# A nanobody on the helical face of a DM2 domain

The DM2 domain-containing protein from Mesangiospermae poses a problem of mixed chemistry. Its helices expose leucine, methionine and aromatic side chains among lysines and arginines, so a binder must cover a greasy surface while accommodating the charges around it. All structures and binding changes described here were computed from modelled interfaces, and none was measured.

Target sequence: MLPQRVKRAITENPKKLANLIDLANLPSTLREFVGQSQISRLGCFMRVWSYIKANNLQDPNNKNVVICDDKLRSILLGKPRVELAELPALIKLHFPKERK

Starting nanobody (VHH): QVQLQESGGGLVQAGGSLRLSCTTSGFDINDYMMSWFRQAPGEEREFVGAIVWPVGFADYADSVKGRFTISRDNAKNTFYLQMNSLKTEDTAVYYCAATTRDDVVSYGDYDYWGQGTQVTVSS

Backbone model:
Amino acid sequence: MLPQRVKRAITENPKKLANLIDLANLPSTLREFVGQSQISRLGCFMRVWSYIKANNLQDPNNKNVVICDDKLRSILLGKPRVELAELPALIKLHFPKERK
Amino acid sequence: QVQLQESGGGLVQAGGSLRLSCTTSGFDINDYMMSWFRQAPGEEREFVGAIVWPVGFADYADSVKGRFTISRDNAKNTFYLQMNSLKTEDTAVYYCAATTRDDVVSYGDYDYWGQGTQVTVSS
């Protein structure tokens, strides 16, 4: 379901769609993690980072490493540990190819 | 107080390059999505690109992909827009913006804005 702000923008001014940050449909596992059916790619990364901070999932001896709990493993290919630098690529696997 | 201030705008020939800076104060940029928008005369403000720290994921409007890059100076509260292969249609006032929201879809959703810097690309 599209957010109401996006629905109104499309209705009021179709040209506004060209100026929007792209929303992506989420597959079921990522949707369960995020709690929404659609979010921007950037918003998804913000949500994952917020989850990591809120649950203290960074390795205390190496802040570049995330120790995945069960919820993170469900969206990161089951990996028990990931580097912060890996997150963009692993999360991008959930999204459809870019529109052209 | 959250403050953003752009700098580095100016006149440049088509095909040239320019780097814009956005100096921030009053917040930790690692907690924000940092974004660039632009506005040409008679147009609505247009999304250019954004980055999420510290993950380092950036996304760009199709019209600027491959030509524009967002980066930061780790030692400063400053982030940049590197603009290469500039075209006359890139002429606009450029704004930096910031939000903690993960549900933004347009410029109207952002809480914090700079005052803008003019970029003019001549043929």

Residues were numbered sequentially along each chain, without an antibody scheme. Each mutant was built on, and compared with, the current lead, the best design up to that point.

## The CDR3 flank and the CDR2 contact patch

Against the starting design, Asp109Tyr was predicted to bind about equally well. The CDR3 aspartate had no steady partner, whereas tyrosine lay against target Ala9. The pose shifted, adding contacts with target Ile10 but separating binder Phe47 from target Ile21. Gains and losses may have cancelled, and Asp109 stayed.

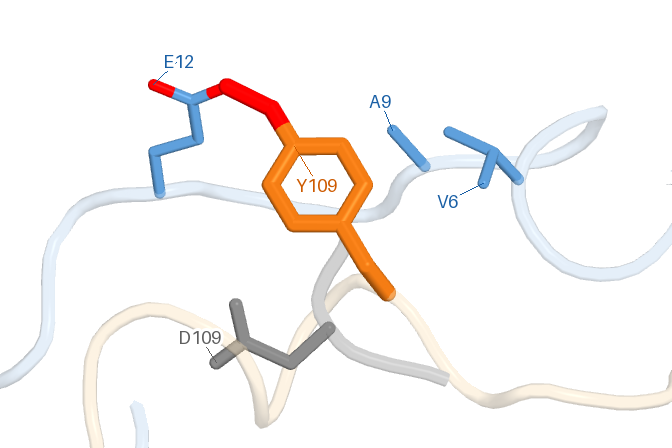
Asp109Tyr near target Val6, Ala9 and Glu12, with the old binder laid onto the new pose (old side chain gray, new orange, target residues blue). Dashes in these pictures mark polar contacts in a single prediction; a bond that most other predictions lack is treated as absent in the text.

For Phe57Tyr, the computed verdict was an improved binder, which became the current lead. This CDR2 ring still rested on target Arg41, Leu42, Phe45 and Lys92, though it left Pro88. In the shifted pose, binder Asn30 gained a backbone hydrogen bond to target Trp49, while binder Asp59 lost its salt bridge to target Arg41. Tyrosine plausibly suited a hydrophobic patch with charged edges by combining an aromatic face with a polar tip.

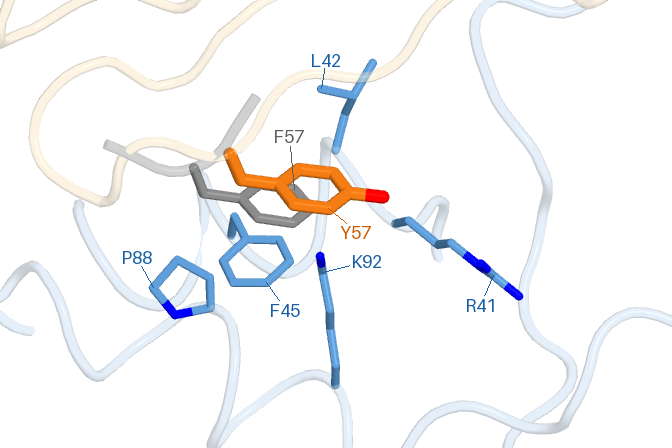
Phe57Tyr among target Arg41, Leu42, Phe45, Pro88 and Lys92.

Asp59Thr + Asp102Ile was dropped, being predicted to bind far worse. In CDR2, Asp59 had touched target Leu42; in CDR3, Asp102 had lain against target Gly43 and Met46 and paired with Arg47. The mutant could not be placed reliably. Loss of that ion pair was a plausible cause, but neither mutation was tested alone.

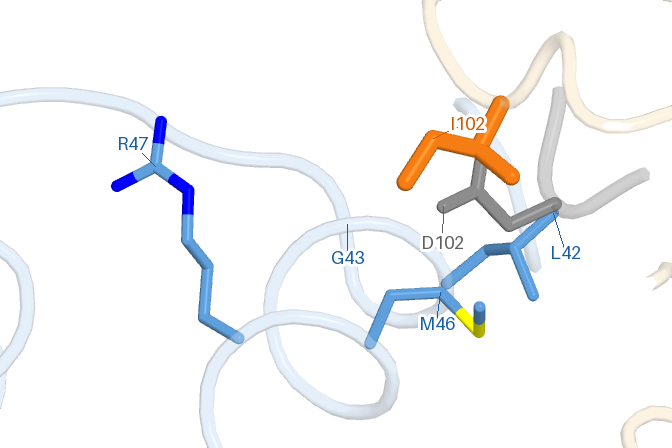
Asp102Ile beside target Leu42, Gly43, Met46 and Arg47.

The modelled interface of Asp109Ser was likely as good as the current lead's, and the lead stood. Aspartate had only grazed target Ile10, and serine found no lasting partner. With both a large and a small replacement tolerated, this position appeared to contribute little at this stage.

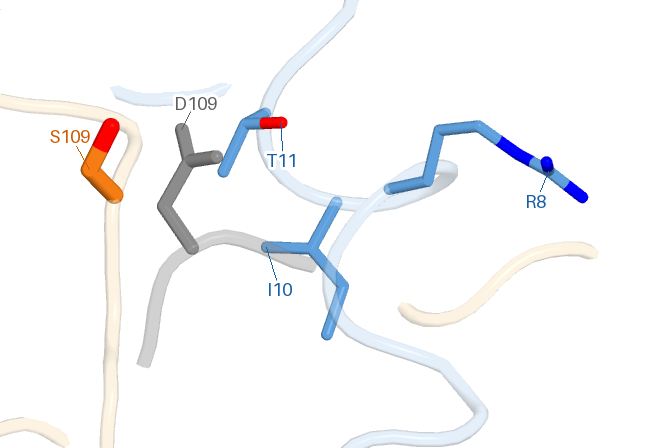
Asp109Ser near target Arg8, Ile10 and Thr11.

## CDR1 and the neighbouring loops

Relative to the current lead, Tyr32Leu + Tyr57Phe was predicted to bind far worse and was discarded. Either side chain at CDR1 position 32 merely brushed target Met46, while the restored Phe57 exchanged target Lys92 for Pro88. Undoing the earlier gain probably explained part of the decline. Leu32 may have added to it, though its contacts did not show how.

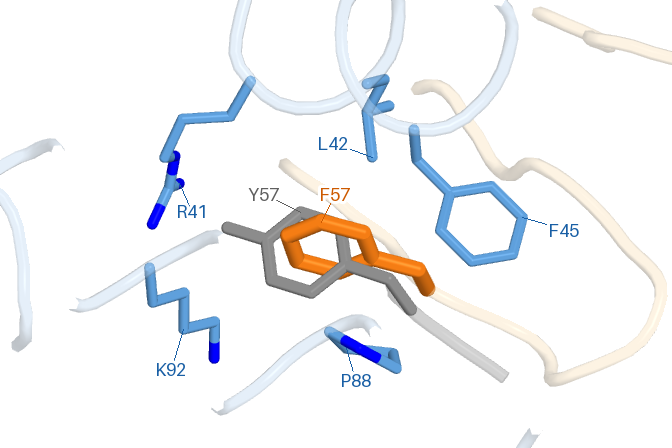
Tyr57Phe among target Arg41, Leu42, Phe45, Pro88 and Lys92.

The computed verdict on Asp31Asn was an equivalent binder, so Asp31 remained. Its salt bridge from CDR1 to target Lys53 gave way to a hydrogen bond and packing with the same lysine. A neutral polar group of similar shape apparently served as well as the charge.

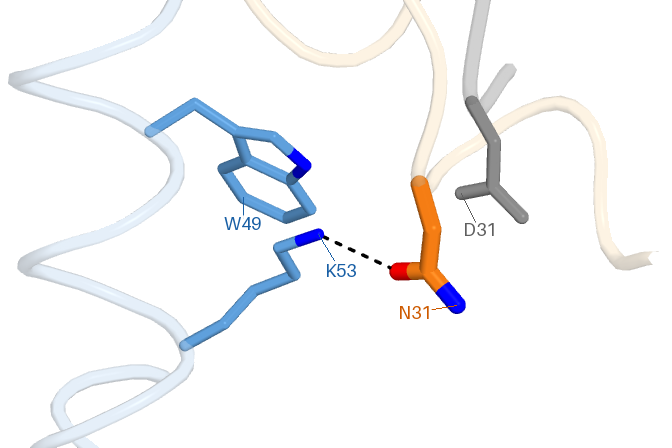
Asp31Asn beside target Trp49 and Lys53.

Val105Tyr was set aside, with far weaker binding expected. The CDR3 valine had nestled against target Ile10, and the mutant yielded no trustworthy pose. The aromatic ring may have been too bulky for this part of the loop.

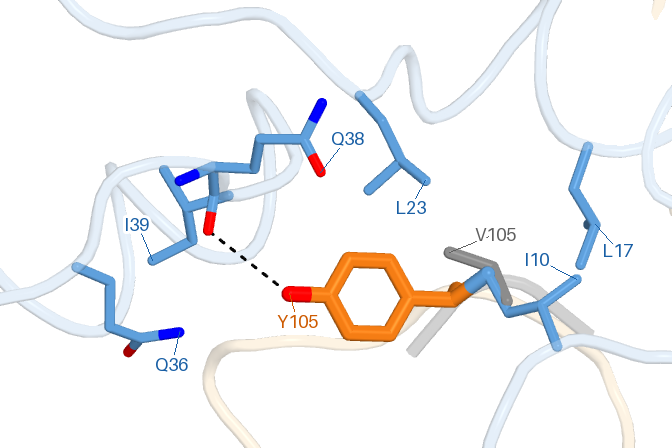
Val105Tyr with target Ile10, Leu17, Leu23 and Ile39.

## CDR2 and its neighbours along the Phe45 helix

The predicted interface of Val52Asn was likely far poorer than the current lead's, and the mutation was rejected. This CDR2 valine had covered target Phe45 and Met46; with asparagine, no dependable arrangement emerged. An amide buried there would probably surrender water without finding replacement hydrogen bonds.

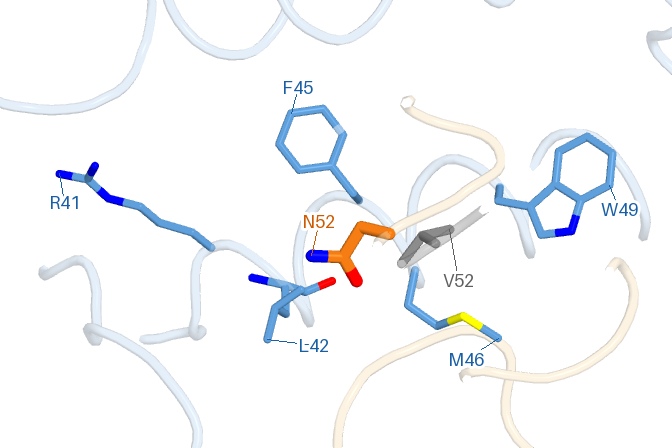
Val52Asn laid onto the earlier design's pose, near target Leu42, Phe45, Met46 and Trp49.

Compared with the current lead, Pro54Val was predicted to bind far better, and it was carried forward with Tyr57. Both proline and valine leaned on target Trp49, but the pose shifted. Binder Asp31 gained a hydrogen bond to that tryptophan, and binder Val52 and Tyr57 reached target Leu42 and Pro88, respectively. Releasing proline's backbone constraint while retaining a nonpolar side chain may have let CDR2 settle more closely.

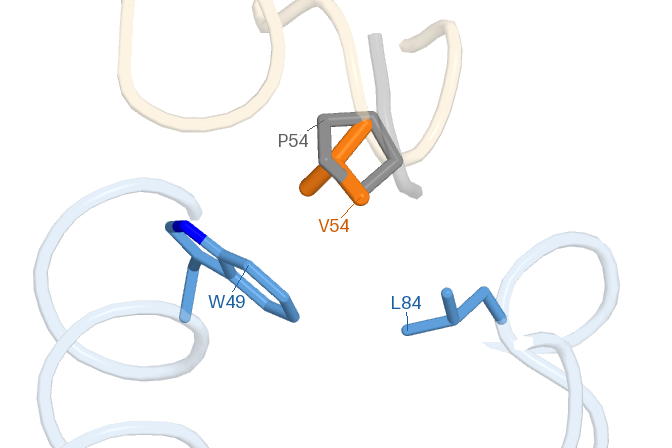
Pro54Val beside target Trp49 and Leu84.

For Asp31Glu + Asp102Asn, the prediction was an impaired binder, and neither mutation was kept. Glu31 preserved the salt bridge to target Lys53 but lost the hydrogen bond to Trp49. Asn102 formed hydrogen bonds with target Arg47 and Ser50 in place of an ion pair. Either the extra length at 31 or the missing charge at 102 could have been responsible.

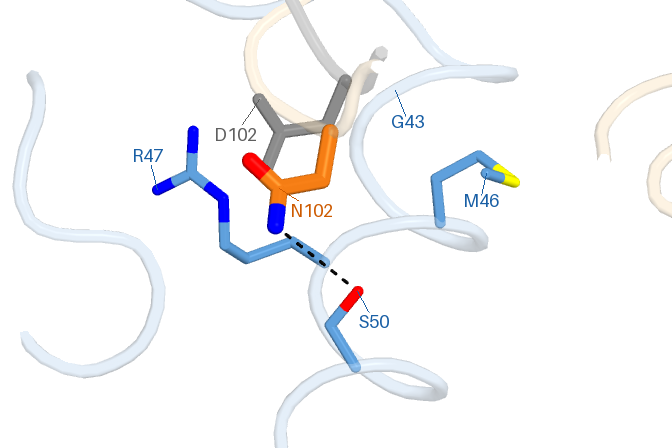
Asp102Asn beside target Gly43, Met46, Arg47 and Ser50.

Tyr57Lys was dropped, its computed binding far worse. The ring had spanned target Arg41, Leu42, Phe45, Pro88 and Lys92, and the lysine mutant had no convincing placement. It probably suffered both from losing a broad packing surface and from bringing positive charge near two basic residues.

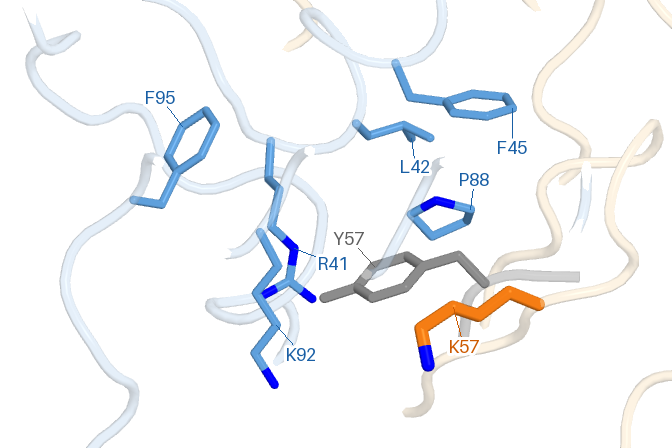
Tyr57Lys among target Arg41, Leu42, Phe45, Pro88 and Lys92.

## The CDR3 and CDR1 rims

In the model, the Tyr107Asn interface was likely on a par with that of the current lead, which was retained. The CDR3 tyrosine had skimmed target Leu17, and asparagine made no steady contact. Although packing shifted elsewhere in the loop, the ring seemed dispensable in this design.

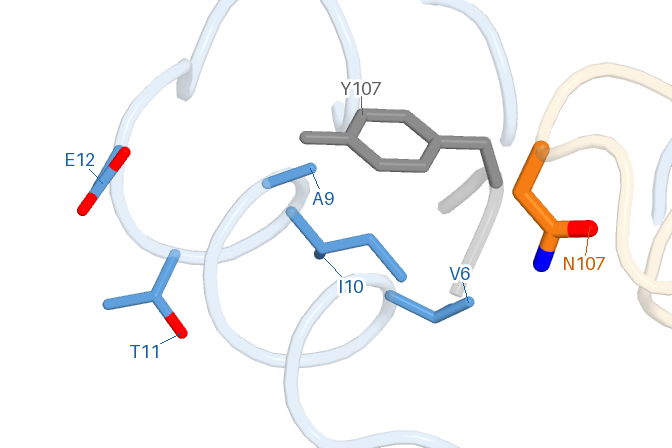
Tyr107Asn near target Ala9, Ile10, Thr11 and Glu12.

Against the current lead, Asp31Pro was predicted to bind far worse and was abandoned. Proline still touched target Lys53 but formed neither the salt bridge to it nor the hydrogen bond to Trp49. Binder Asn30 also lost its backbone bond to that tryptophan. Since asparagine had been tolerated earlier, lost hydrogen bonding or a constrained backbone was a likelier cause than lost charge alone.

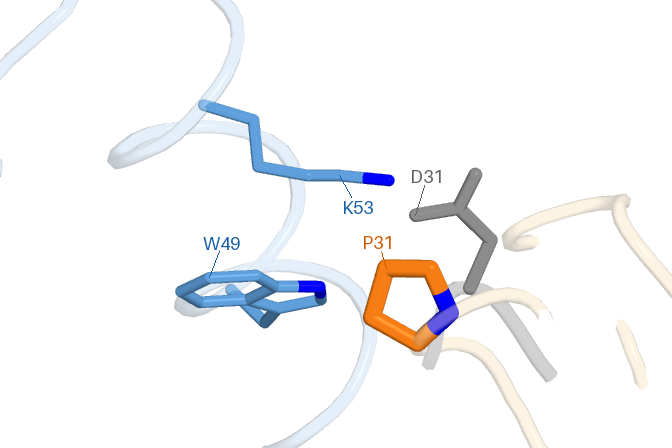
Asp31Pro beside target Trp49 and Lys53.

The modelled verdict on Val105Ser was an equivalent binder, leaving the current lead unchanged. By now valine made only glancing contact with target Asn13, Pro14 and Leu17, and serine just reached Leu17. Taken with the tyrosine mutant, this suggested that small size mattered more here than hydrophobicity.

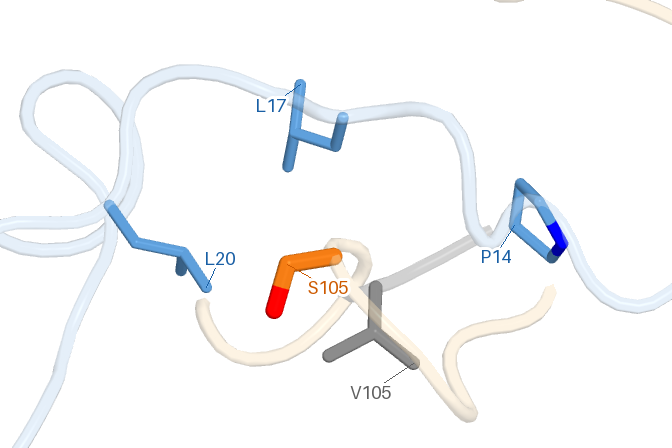
Val105Ser near target Pro14, Leu17 and Leu20.

Tyr110Ile brought neither gain nor loss in predicted binding and was not adopted. This CDR3 tyrosine had met target Ile21 in the starting design but had no steady partner in the current lead. Isoleucine had none either, which probably explained the indifference.

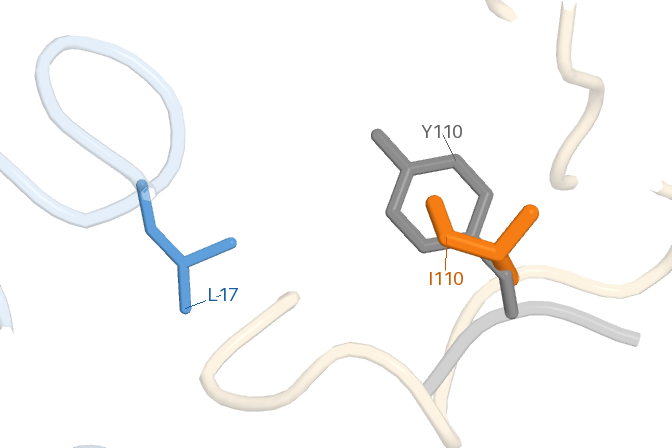
Tyr110Ile near target Leu17.

## The CDR3 base and the central contacts

The computed interface of Asp111Arg + Tyr112Phe was likely better, and this mutant became the current lead. At the base of CDR3, Asp111 had only brushed target Arg5, while Tyr112 and both replacements lacked steady contacts. The pose shifted, however, and the binder's framework engaged further: Phe37 met target Leu20, Glu43 formed a salt bridge with target Lys16, and Glu46 lay against the same lysine. The benefit appeared indirect and could not be assigned to either mutation.

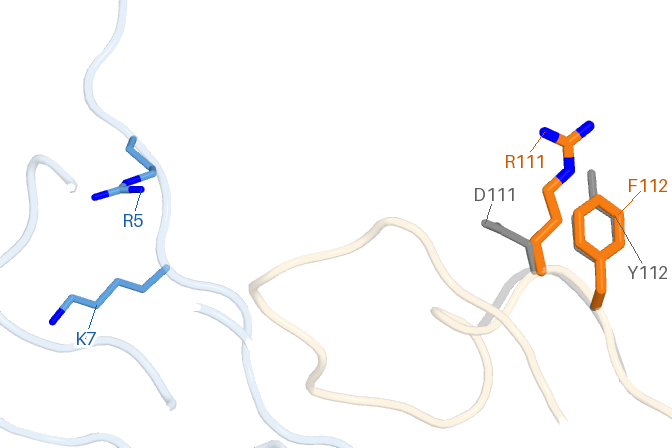
Asp111Arg + Tyr112Phe near target Arg5 and Lys7.

Beside that lead, Met33Phe + Val52His was predicted to bind far worse and was rejected. In CDR1, Met33 had fitted against target Leu20, Leu42 and Met46, while binder Val52 covered target Phe45 and Met46. No reliable pose was found. Two rigid rings may have crowded this patch, and histidine's polarity may have been unwelcome, but their effects were not separated.

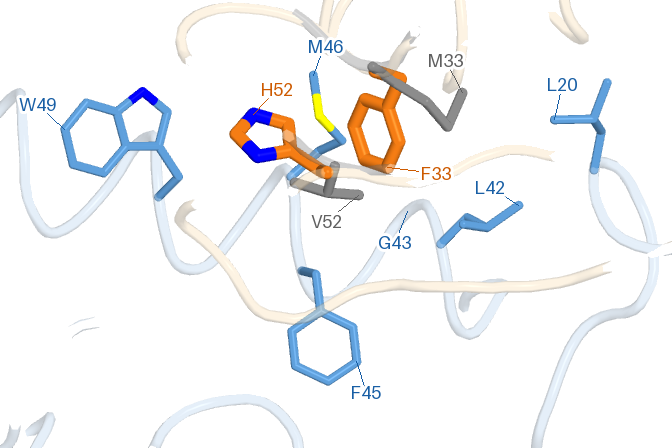
Met33Phe + Val52His laid onto the earlier design's pose, near target Leu20, Leu42, Phe45 and Met46.

For Asp102Gln + Tyr107His, the computed verdict was a severely impaired binder, so the current lead stood. Gln102 replaced the salt bridge to target Arg47 with a hydrogen bond, and His107 lost the contact that tyrosine now made with target Glu12. Framework contacts with target Lys16 and Leu20 also disappeared. Every mutant lacking Asp102 had fared worse, suggesting that its charge mattered, although each carried a second mutation.

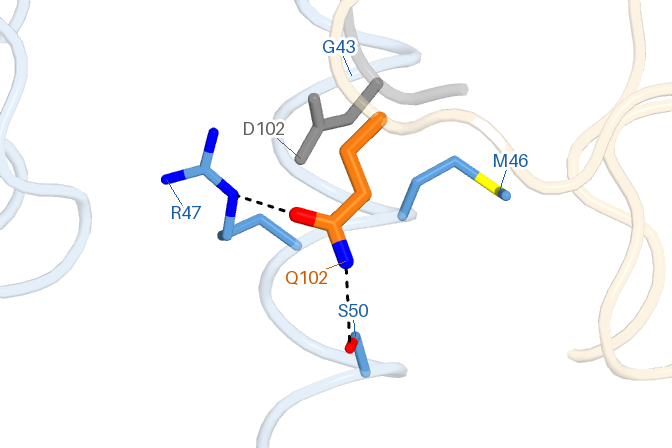
Asp102Gln beside target Gly43, Met46, Arg47 and Ser50.

## The whole interface

The best design carried Pro54Val + Phe57Tyr + Asp111Arg + Tyr112Phe. It was predicted to bind far better than the start, with a confidently modelled interface.

Final sequence: QVQLQESGGGLVQAGGSLRLSCTTSGFDINDYMMSWFRQAPGEEREFVGAIVWVVGYADYADSVKGRFTISRDNAKNTFYLQMNSLKTEDTAVYYCAATTRDDVVSYGDYRFWGQGTQVTVSS

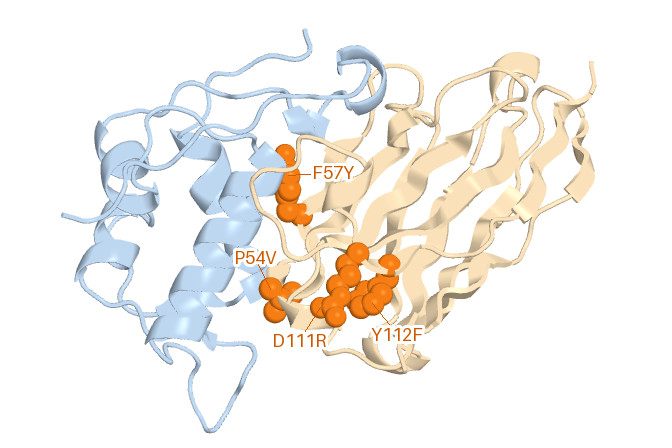
The final complex, with the target pale blue, the binder pale orange and the side chains that differ from the start as orange spheres.

The predictions favored a nonpolar centre, with binder Met33, Val52, Val54 and Val55 covering target Leu42, Phe45, Met46 and Trp49. Valine was preferred to proline at binder position 54, and tyrosine to phenylalanine at 57. Around that centre, they favored a short hydrogen-bonding residue at 31 for target Lys53 and probably an acid at 102 for target Arg47. Binder Arg111 and Phe112 were favored as a pair, perhaps through framework contacts, while positions 107, 109 and 110 tolerated change when they were scarcely engaged.

The choices to avoid in the binder, by these predictions, were a polar side chain at 52, lysine at 57, proline at 31 and a bulky ring at 105.